# Side-chain replacements in a minibinder against an Aspergillus Bys1 family protein

The target was a Bys1 family protein from Aspergillus.

Target sequence: MKPTILQSFPLLPLLLPLTTTHPTLQDTTTITPGHAIILNTCAFPIYAWSVSSTVGPQITIPAAPPSTSSSSNTNASTKYSNYTEPYHHDPQTGGVSIKLTTLRNGLYTGAPQTIFAYNFVEGQNQVWFDLSDVYGDPFKGRRVSVQVRVVQGGEGGGGGWEESIVWEDGVPAGGSQVRVVGAERDLVVRLCS

Starting binder: MKYTKEQKRVFKAIRKHMRGGKSMTDEEIEKYLEDNPPEADLFVTKFLPPGEFPSLKKFLKER

Here is the predicted structure of the unmutated complex.
């Protein structure tokens, strides 16, 4: 600080040199959290709400393109068939539920929903999660899974996914189970495959 | 009387839908959730009935 030039316009110097010089502080004190991803591989759109202390807007996740030989996969198509949010911890609810329906406005009309819940535990660098069918099974007869990004030799490198929860026919076998992984790892809910 | 109606609803849902919950009493569930806050935090928004907004009450953390 230049004390001789502590003018009555301190806002500009205060903003410039201080907090913006610590981008790396987050990297040294906390991990960069991963993302919760809803990947729609169904032939129909999915309607989602991210629910914490507030209820987010309806998110329309478009139908996947028709089944293709693009196992080589164009990222543009995958991009348009997913919803992504970074993990966050809500100070009132703790966790977040992403509630999935097959019907427009289904959260409010009481449509069946599959519930993907996560809780980002920042102090332990963990994300806790599960799938549940407390309010129905809109994907019954269709495979649903939660997969965890494989982290290999560095950031963003690996490219693979490990299955963590698998509902082969869209309903839990034997009830919901809670899982825990490192919070730097992305979670994807894959619908219809 | 010991538990609110909302707590009883959540305990019933845990017994019905969570693996390993079927045989737990209300008191066992309450203690489990008190001892496991990260798991309890998953349940706050998950068990909201369809069409309801999240309560600001954390039925296991407040009161």
């Amino acid at each position: 600080m230049k004390p001789t030039i502590l003018q009555s316009f301190p806002l500009l110097p205060l903003l410039l040199p201080l907090t913006t010089t610590h981008p790396t502080l987050q990297d040294t004190t906390t991990i960069t959290p991963g993302h919760a991803i809803i990947l729609n591989t169904c032939a129909f759109p999915i309607y989602a709400w991210s629910v914490s202390s507030t209820v987010g807007p309806q998110i329309t996740i478009p139908a996947a393109p028709p089944s293709t030989s693009s196992s080589s996969n164009t990222n543009a198509s995958t991009k348009y068939s997913n919803y992504t949010e970074p993990y966050h911890h809500d100070p009132q609810t703790g966790g977040v539920s992403i509630k999935l329906t097959t019907l427009r406005n289904g959260l409010y009309t009481g449509a069946p929903q599959t519930i993907f819940a996560y809780n980002f535990v920042e102090g332990q660098n963990q994300v806790w999660f599960d799938l549940s069918d407390v309010y129905g099974d809109p994907f019954k007869g269709r495979r649903v899974s939660v997969q965890v990004r494989v982290v290999q030799g560095g950031e963003g490198g690996g490219g693979g996914w490990e299955e963590s929860i698998v509902w082969e026919d869209g309903v839990p076998a034997g009830g919901s189970q809670v899982r825990v992984v490192g919070a730097e790892r992305d979670l994807v809910v894959r619908l219809c495959s | 009387m010991k538990y609110t109606k909302e707590q009883k609803r959540v305990f019933k849902a845990i017994r019905k839908h969570m693996r390993g919950g079927k045989s737990m009493t209300d008191e066992e569930i309450e203690k489990y959730l008190e001892d496991n806050p990260p798991e309890a935090d998953l349940f706050v928004t998950k068990f909201l009935p369809p069409g309801e907004f999240p309560s600001l009450k954390k039925f296991l953390k407040e009161r």

All structures and effects on binding described here were computed predictions, not measurements.

## 1. H17F+V44L+K58L

With H17F+V44L+K58L engineered into the starting binder, the target was predicted to find it a looser partner. In helix 1, H17 had hydrogen-bonded to target D133, which the nonpolar ring of F17 could not do. The binder shifted, and its M18 and R19 lost contacts with target S176, so lost polar anchoring was a plausible cause. L44 touched target T93 as valine had, and position 58 stayed off the interface.

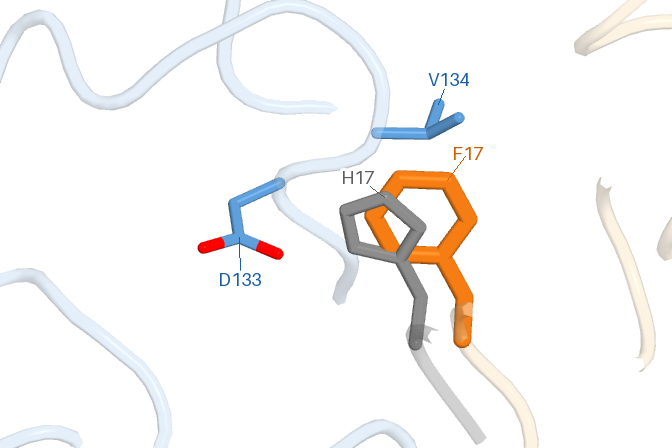
H17F near target D133 and V134, with the old side chain gray, the new one orange and target residues blue. Here and below, any dashes link polar atoms that lie close in one sampled model; the text counts only contacts that most of the models share.

## 2. H17R+L42K+P49D+F53Y

Grafting H17R+L42K+P49D+F53Y onto the baseline, still the starting binder, was predicted to loosen its grip greatly. No reliable binding arrangement emerged. L42, in helix 3, had nestled against target A117, Y118, W128, F129 and V178. A charged lysine probably suited this largely hydrophobic patch poorly, although the other replacements could have contributed.

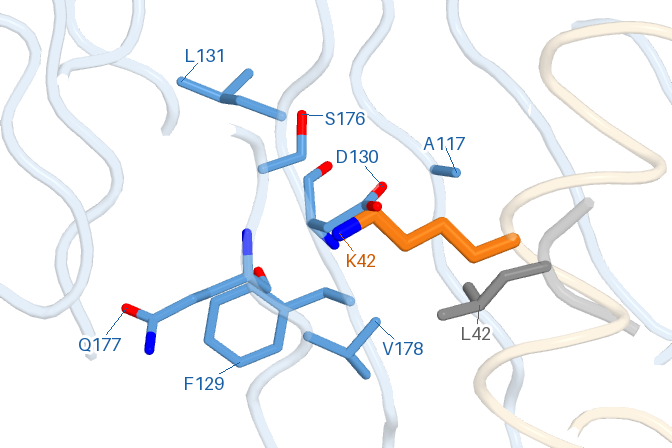
L42K overlaid on the baseline pose, near target A117, F129, D130 and V178.

## 3. M18F+D41N+T45Q+K46R

M18F+D41N+T45Q+K46R was evaluated, and the variant was predicted to bind more loosely than the baseline. In helix 3, R46 kept the salt bridge to target D130 and added a hydrogen bond to S132. Q45, however, lost threonine's contacts with target V51, S52 and K99, which may have outweighed that gain. F18 and N41 kept their predecessors' contacts.

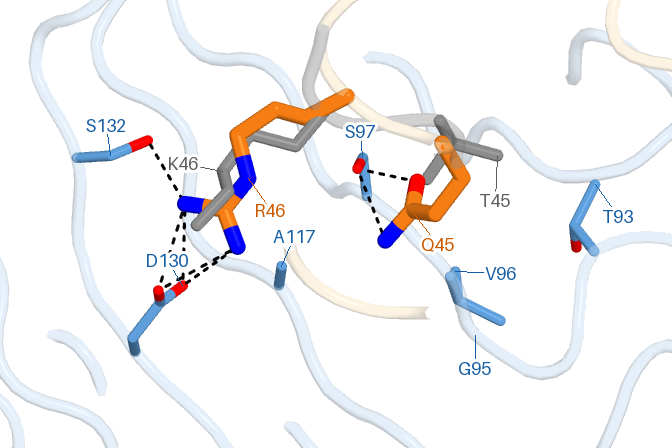
T45Q and K46R near target T93, S97, D130 and S132.

## 4. D41E+K46Q+P54V

With D41E+K46Q+P54V built in, the target was predicted to find the binder a tighter partner, and this variant became the baseline. The longer E41 reached target N119 with a hydrogen bond. Q46 traded the salt bridge for hydrogen bonds to target D130 and S132, and added contacts with K99 and A117. The binder shifted, its H17 switching its hydrogen bond from target D133 to D130. Since V54 only grazed target Q92, the richer polar network probably explained the gain.

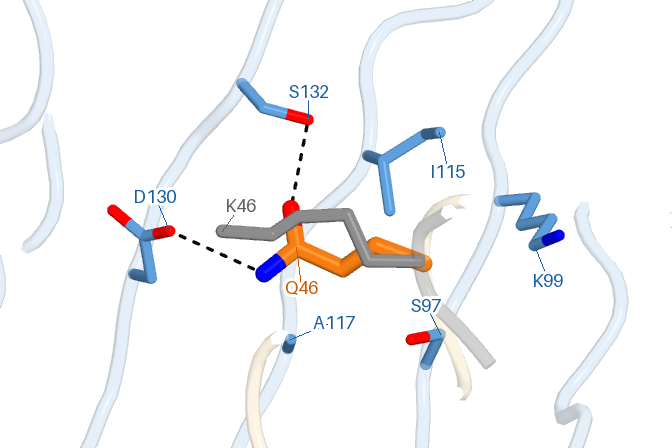
K46Q among target S97, K99, I115, A117, D130 and S132.

## 5. P38Q+T45P+P49E+G51P

Grafting P38Q+T45P+P49E+G51P onto the baseline was predicted to improve its grip, and all four replacements were carried forward. In helix 3, Q38 added a side-chain hydrogen bond to target N119 and contact with V121, a plausible source of the gain. P45 still lay against target T93 and G95 but gave up threonine's side-chain bond to S97 and backbone bond to K99. Loop residues E49 and P51 made no lasting target contact, so any effect they had was presumably indirect.

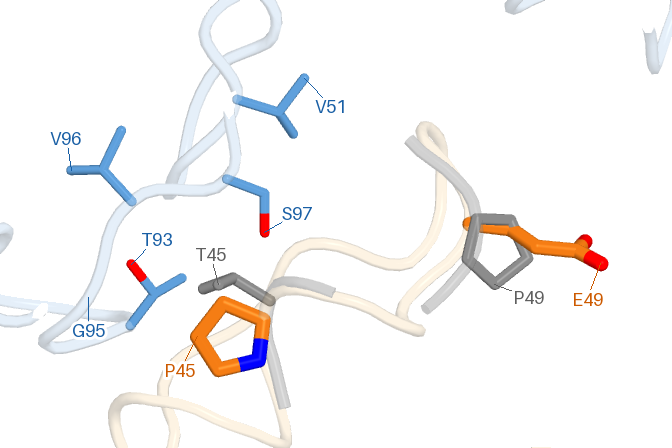
T45P and P49E, with target T93, G95, V96 and S97.

## 6. R19K+Q46E+F47L+F53T

R19K+Q46E+F47L+F53T was tested, and the result was a far looser predicted binder than the baseline, with no dependable placement on the target. Q46 had hydrogen-bonded to target D130, which a negatively charged glutamate would tend to repel. The variant also removed the F47 ring that had rested on target I115, V134 and Y135.

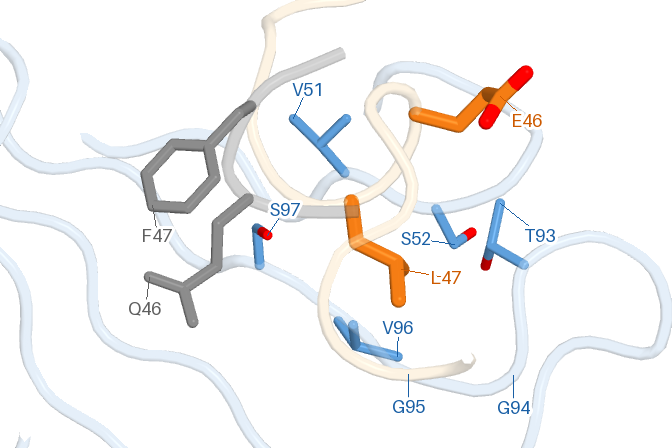
F47L and Q46E overlaid on the baseline pose, with target T93, G95 and S97.

## 7. R19A+F43L+L48D+P50S

With R19A+F43L+L48D+P50S introduced, the target was predicted to find the binder a much looser partner. The complex could not be modelled with confidence. Alanine lacked the side chain with which loop residue R19 had bonded to the backbone of target S176. F43 had covered target S176 and V178, and P50 had touched L107, so several supports may have weakened together.

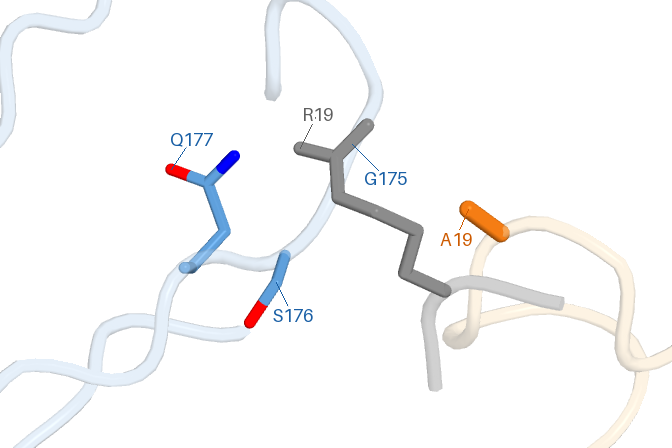
R19A beside target G175, S176 and Q177.

## 8. K16M+L42F+F43M+F53L

Adding K16M+L42F+F43M+F53L to the baseline was predicted to loosen its grip substantially. F42 touched the same target residues as leucine, but M43 lost contact with S176 and V178, and binder Q38 lost its bonds to target N119. The bulkier F42 may have disturbed the seating of helix 3. New packing by M16 on target V134 and by L53 on target V51 and V55 did not compensate.

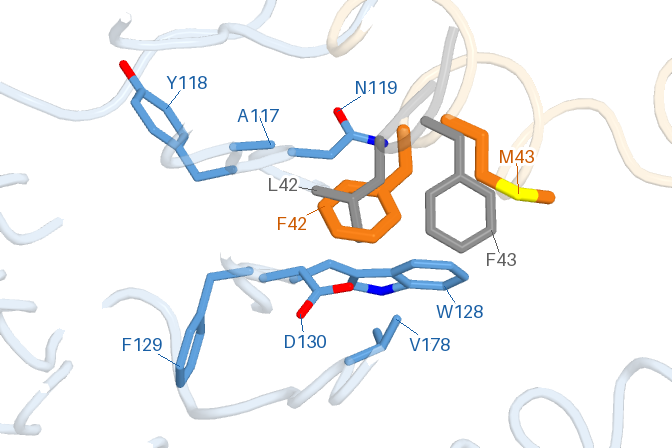
L42F and F43M near target A117, N119, W128, F129 and V178.

## 9. R19K+F47L+E52P

R19K+F47L+E52P was assessed, and the variant was predicted to bind far more loosely than the baseline. Its position on the target was uncertain. R19K and F47L recurred from variant 6, this time with Q46 intact, suggesting that the arginine, the aromatic ring or both mattered. E52 had made no persistent contact, though proline could have altered its loop.

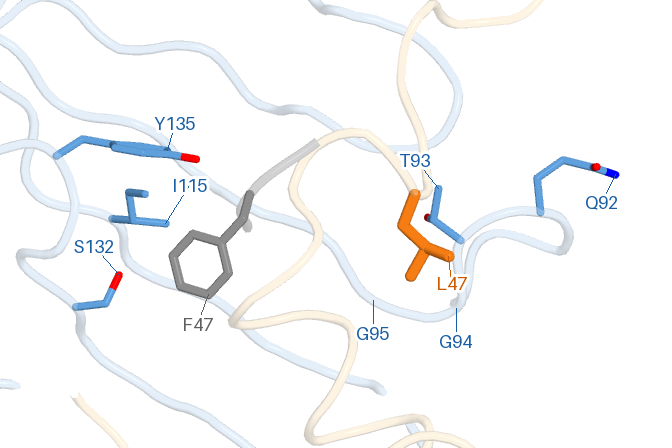
F47L overlaid on the baseline pose, with target I115, S132 and Y135.

## 10. H17L+L42I+F43H+F47W

With H17L+L42I+F43H+F47W engineered in, the target was predicted to find the binder a far looser partner. No credible pose was obtained. L17 could not reproduce histidine's hydrogen bond to target D130, and the other three replacements reshaped the hydrophobic face of helix 3. Isoleucine's branching near the backbone may have fitted poorly, but its effect was not isolated.

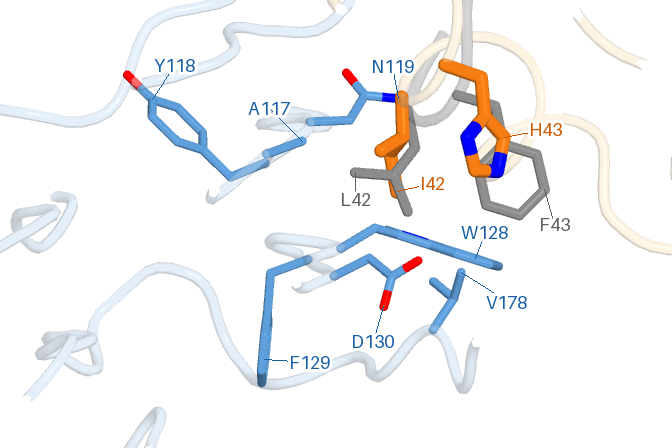
L42I and F43H near target A117, W128, F129 and V178.

## 11. E41Y+L42E+F47W

Grafting E41Y+L42E+F47W onto the baseline was predicted to weaken its grip severely, and the binder found no well-defined position. L42E put a negative charge where leucine had met hydrophobic residues and the acidic target D130, probably a poor match. Y41 and W47 also added bulk at two established contact sites.

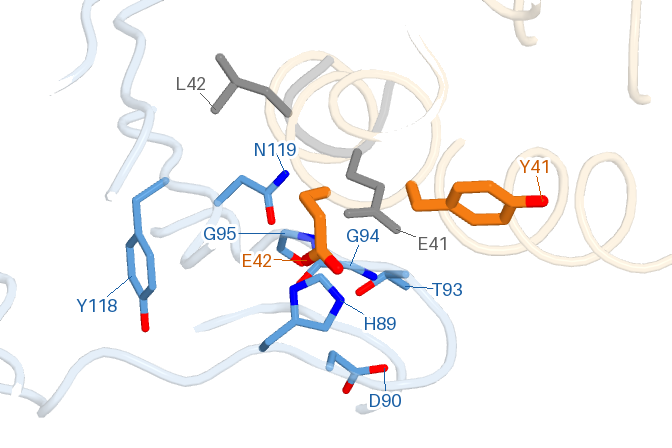
L42E and E41Y overlaid on the baseline pose, with target H89, G94, Y118 and N119.

## 12. M18F+E41M+F47L+P50F

M18F+E41M+F47L+P50F was evaluated, and the resulting binder was predicted to be far looser than the baseline. M41 lost the hydrogen bond to target N119, the smaller L47 no longer packed against I115 or Y135, and F50 only brushed L107. The binder shifted, its H17 returning from target D130 to D133. These losses apparently outweighed the broader contact of F18 with target S132, V134 and S176.

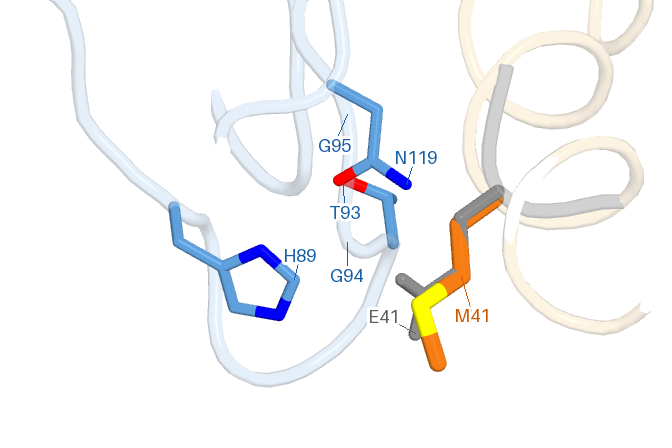
E41M near target H89, G94, G95 and N119.

## 13. K16R+E41Q+L42F+F43P

With K16R+E41Q+L42F+F43P in place, the target was predicted to find the binder a much looser partner. No trustworthy complex was modelled. Although K16R and E41Q were conservative, P43 removed the ring that had met target V178 and may have distorted helix 3. L42F again enlarged the central side chain, as in variant 8.

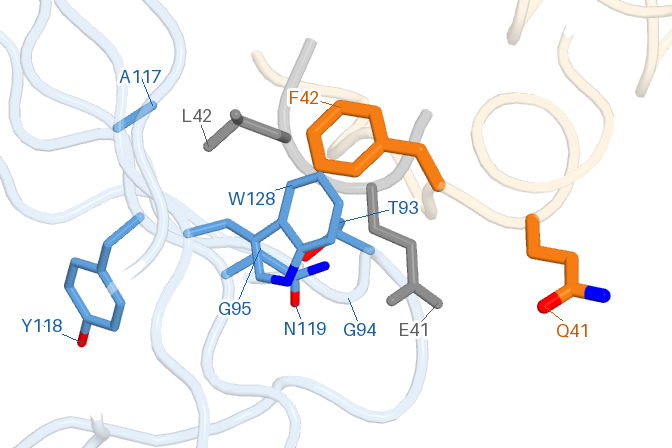
L42F and E41Q overlaid on the baseline pose, with target G94, A117, N119 and W128.

## 14. F47Y+F53L+S55H+L56D

Grafting F47Y+F53L+S55H+L56D onto the baseline was predicted to loosen its grip greatly. Y47 gained a hydrogen bond to target S132 but lost contact with I115, and L53 reached target Y108 as the binder shifted. The contacts did not readily explain so large a decline. Positions 55 and 56 stayed off the interface, though a charge replacing L56 in helix 4 may have destabilized the binder itself.

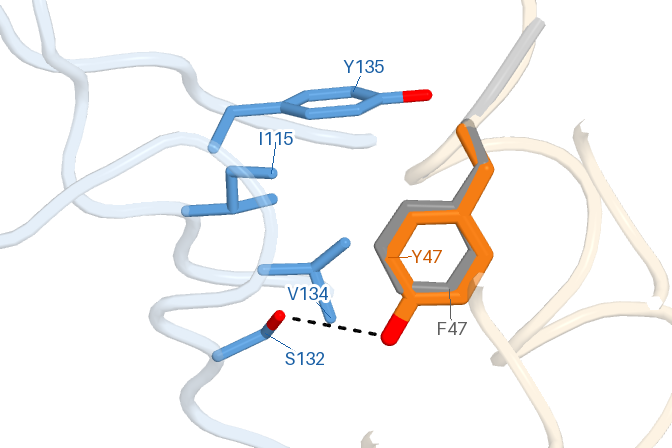
F47Y among target I115, S132, V134 and Y135.

## 15. E39W+F43E+L48W

E39W+F43E+L48W was examined, and the variant was a far looser predicted binder than the baseline, lacking any convincing pose. F43E replaced a nonpolar contact on target V178 with a charge, which was probably unfavorable. Bulky tryptophans may also have crowded the sites where E39 had met target W128 and L48 had skimmed K99.

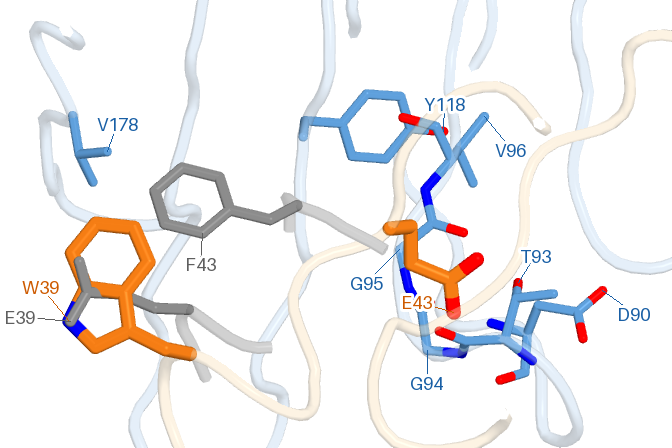
E39W and F43E overlaid on the baseline pose, with target T93, G94, Y118 and V178.

## 16. R19K+E41L+Q46K

With R19K+E41L+Q46K introduced, the target was predicted to find the binder a far looser partner. Its placement was again unresolved. L41 could not hydrogen-bond to target N119, and K46 restored the starting lysine in place of the glutamine that had bridged target D130 and S132. Together with R19K, these replacements plausibly disrupted three polar anchors.

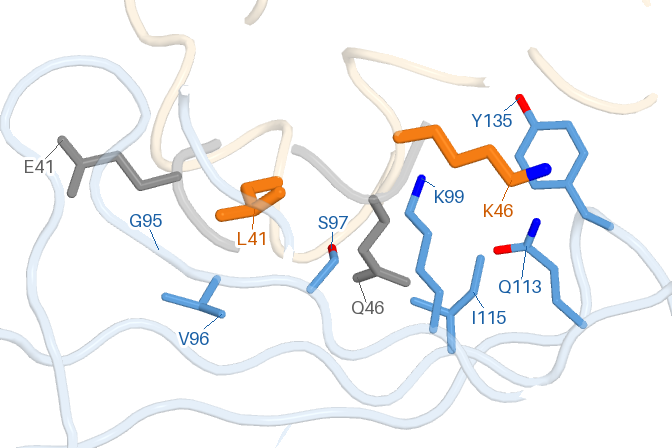
Q46K and E41L near target G95, S97, K99 and I115.

## Final design and favored interface

Variant 5 was the best overall. It carried P38Q+D41E+T45P+K46Q+P49E+G51P+P54V and was predicted to bind far better than the starting design, with a confidently modelled interface.

Final binder: MKYTKEQKRVFKAIRKHMRGGKSMTDEEIEKYLEDNPQEAELFVPQFLEPPEFVSLKKFLKER

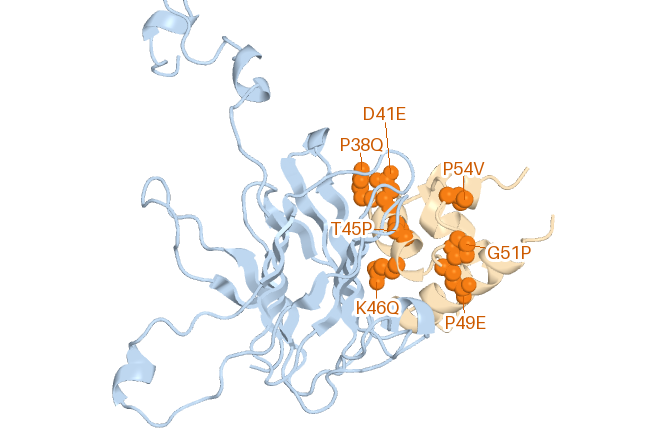
The final complex, with the target pale blue, the binder pale orange and side chains that differ from the start as orange spheres.

Because replacements were always combined, individual preferences remained inferences. The predictions favored a hydrophobic face on binder helix 3: leucine at 42 against target A117, W128, F129 and V178, phenylalanine at 43 against S176 and V178, and phenylalanine at 47 against I115, V134 and Y135. Every variant altering one of these positions fared far worse, even when the substitution was conservative.

Around that face, the predictions favored hydrogen-bonding side chains: Q38 and E41 for target N119, Q46 for D130 and S132, H17 for D130, and R19 for the backbone of S176. Proline was accommodated at 45, beside target T93 and G95. The predictions argued against charges at 42 or 43, changes in size or shape on the hydrophobic face, and giving up these polar anchors in exchange for extra peripheral packing.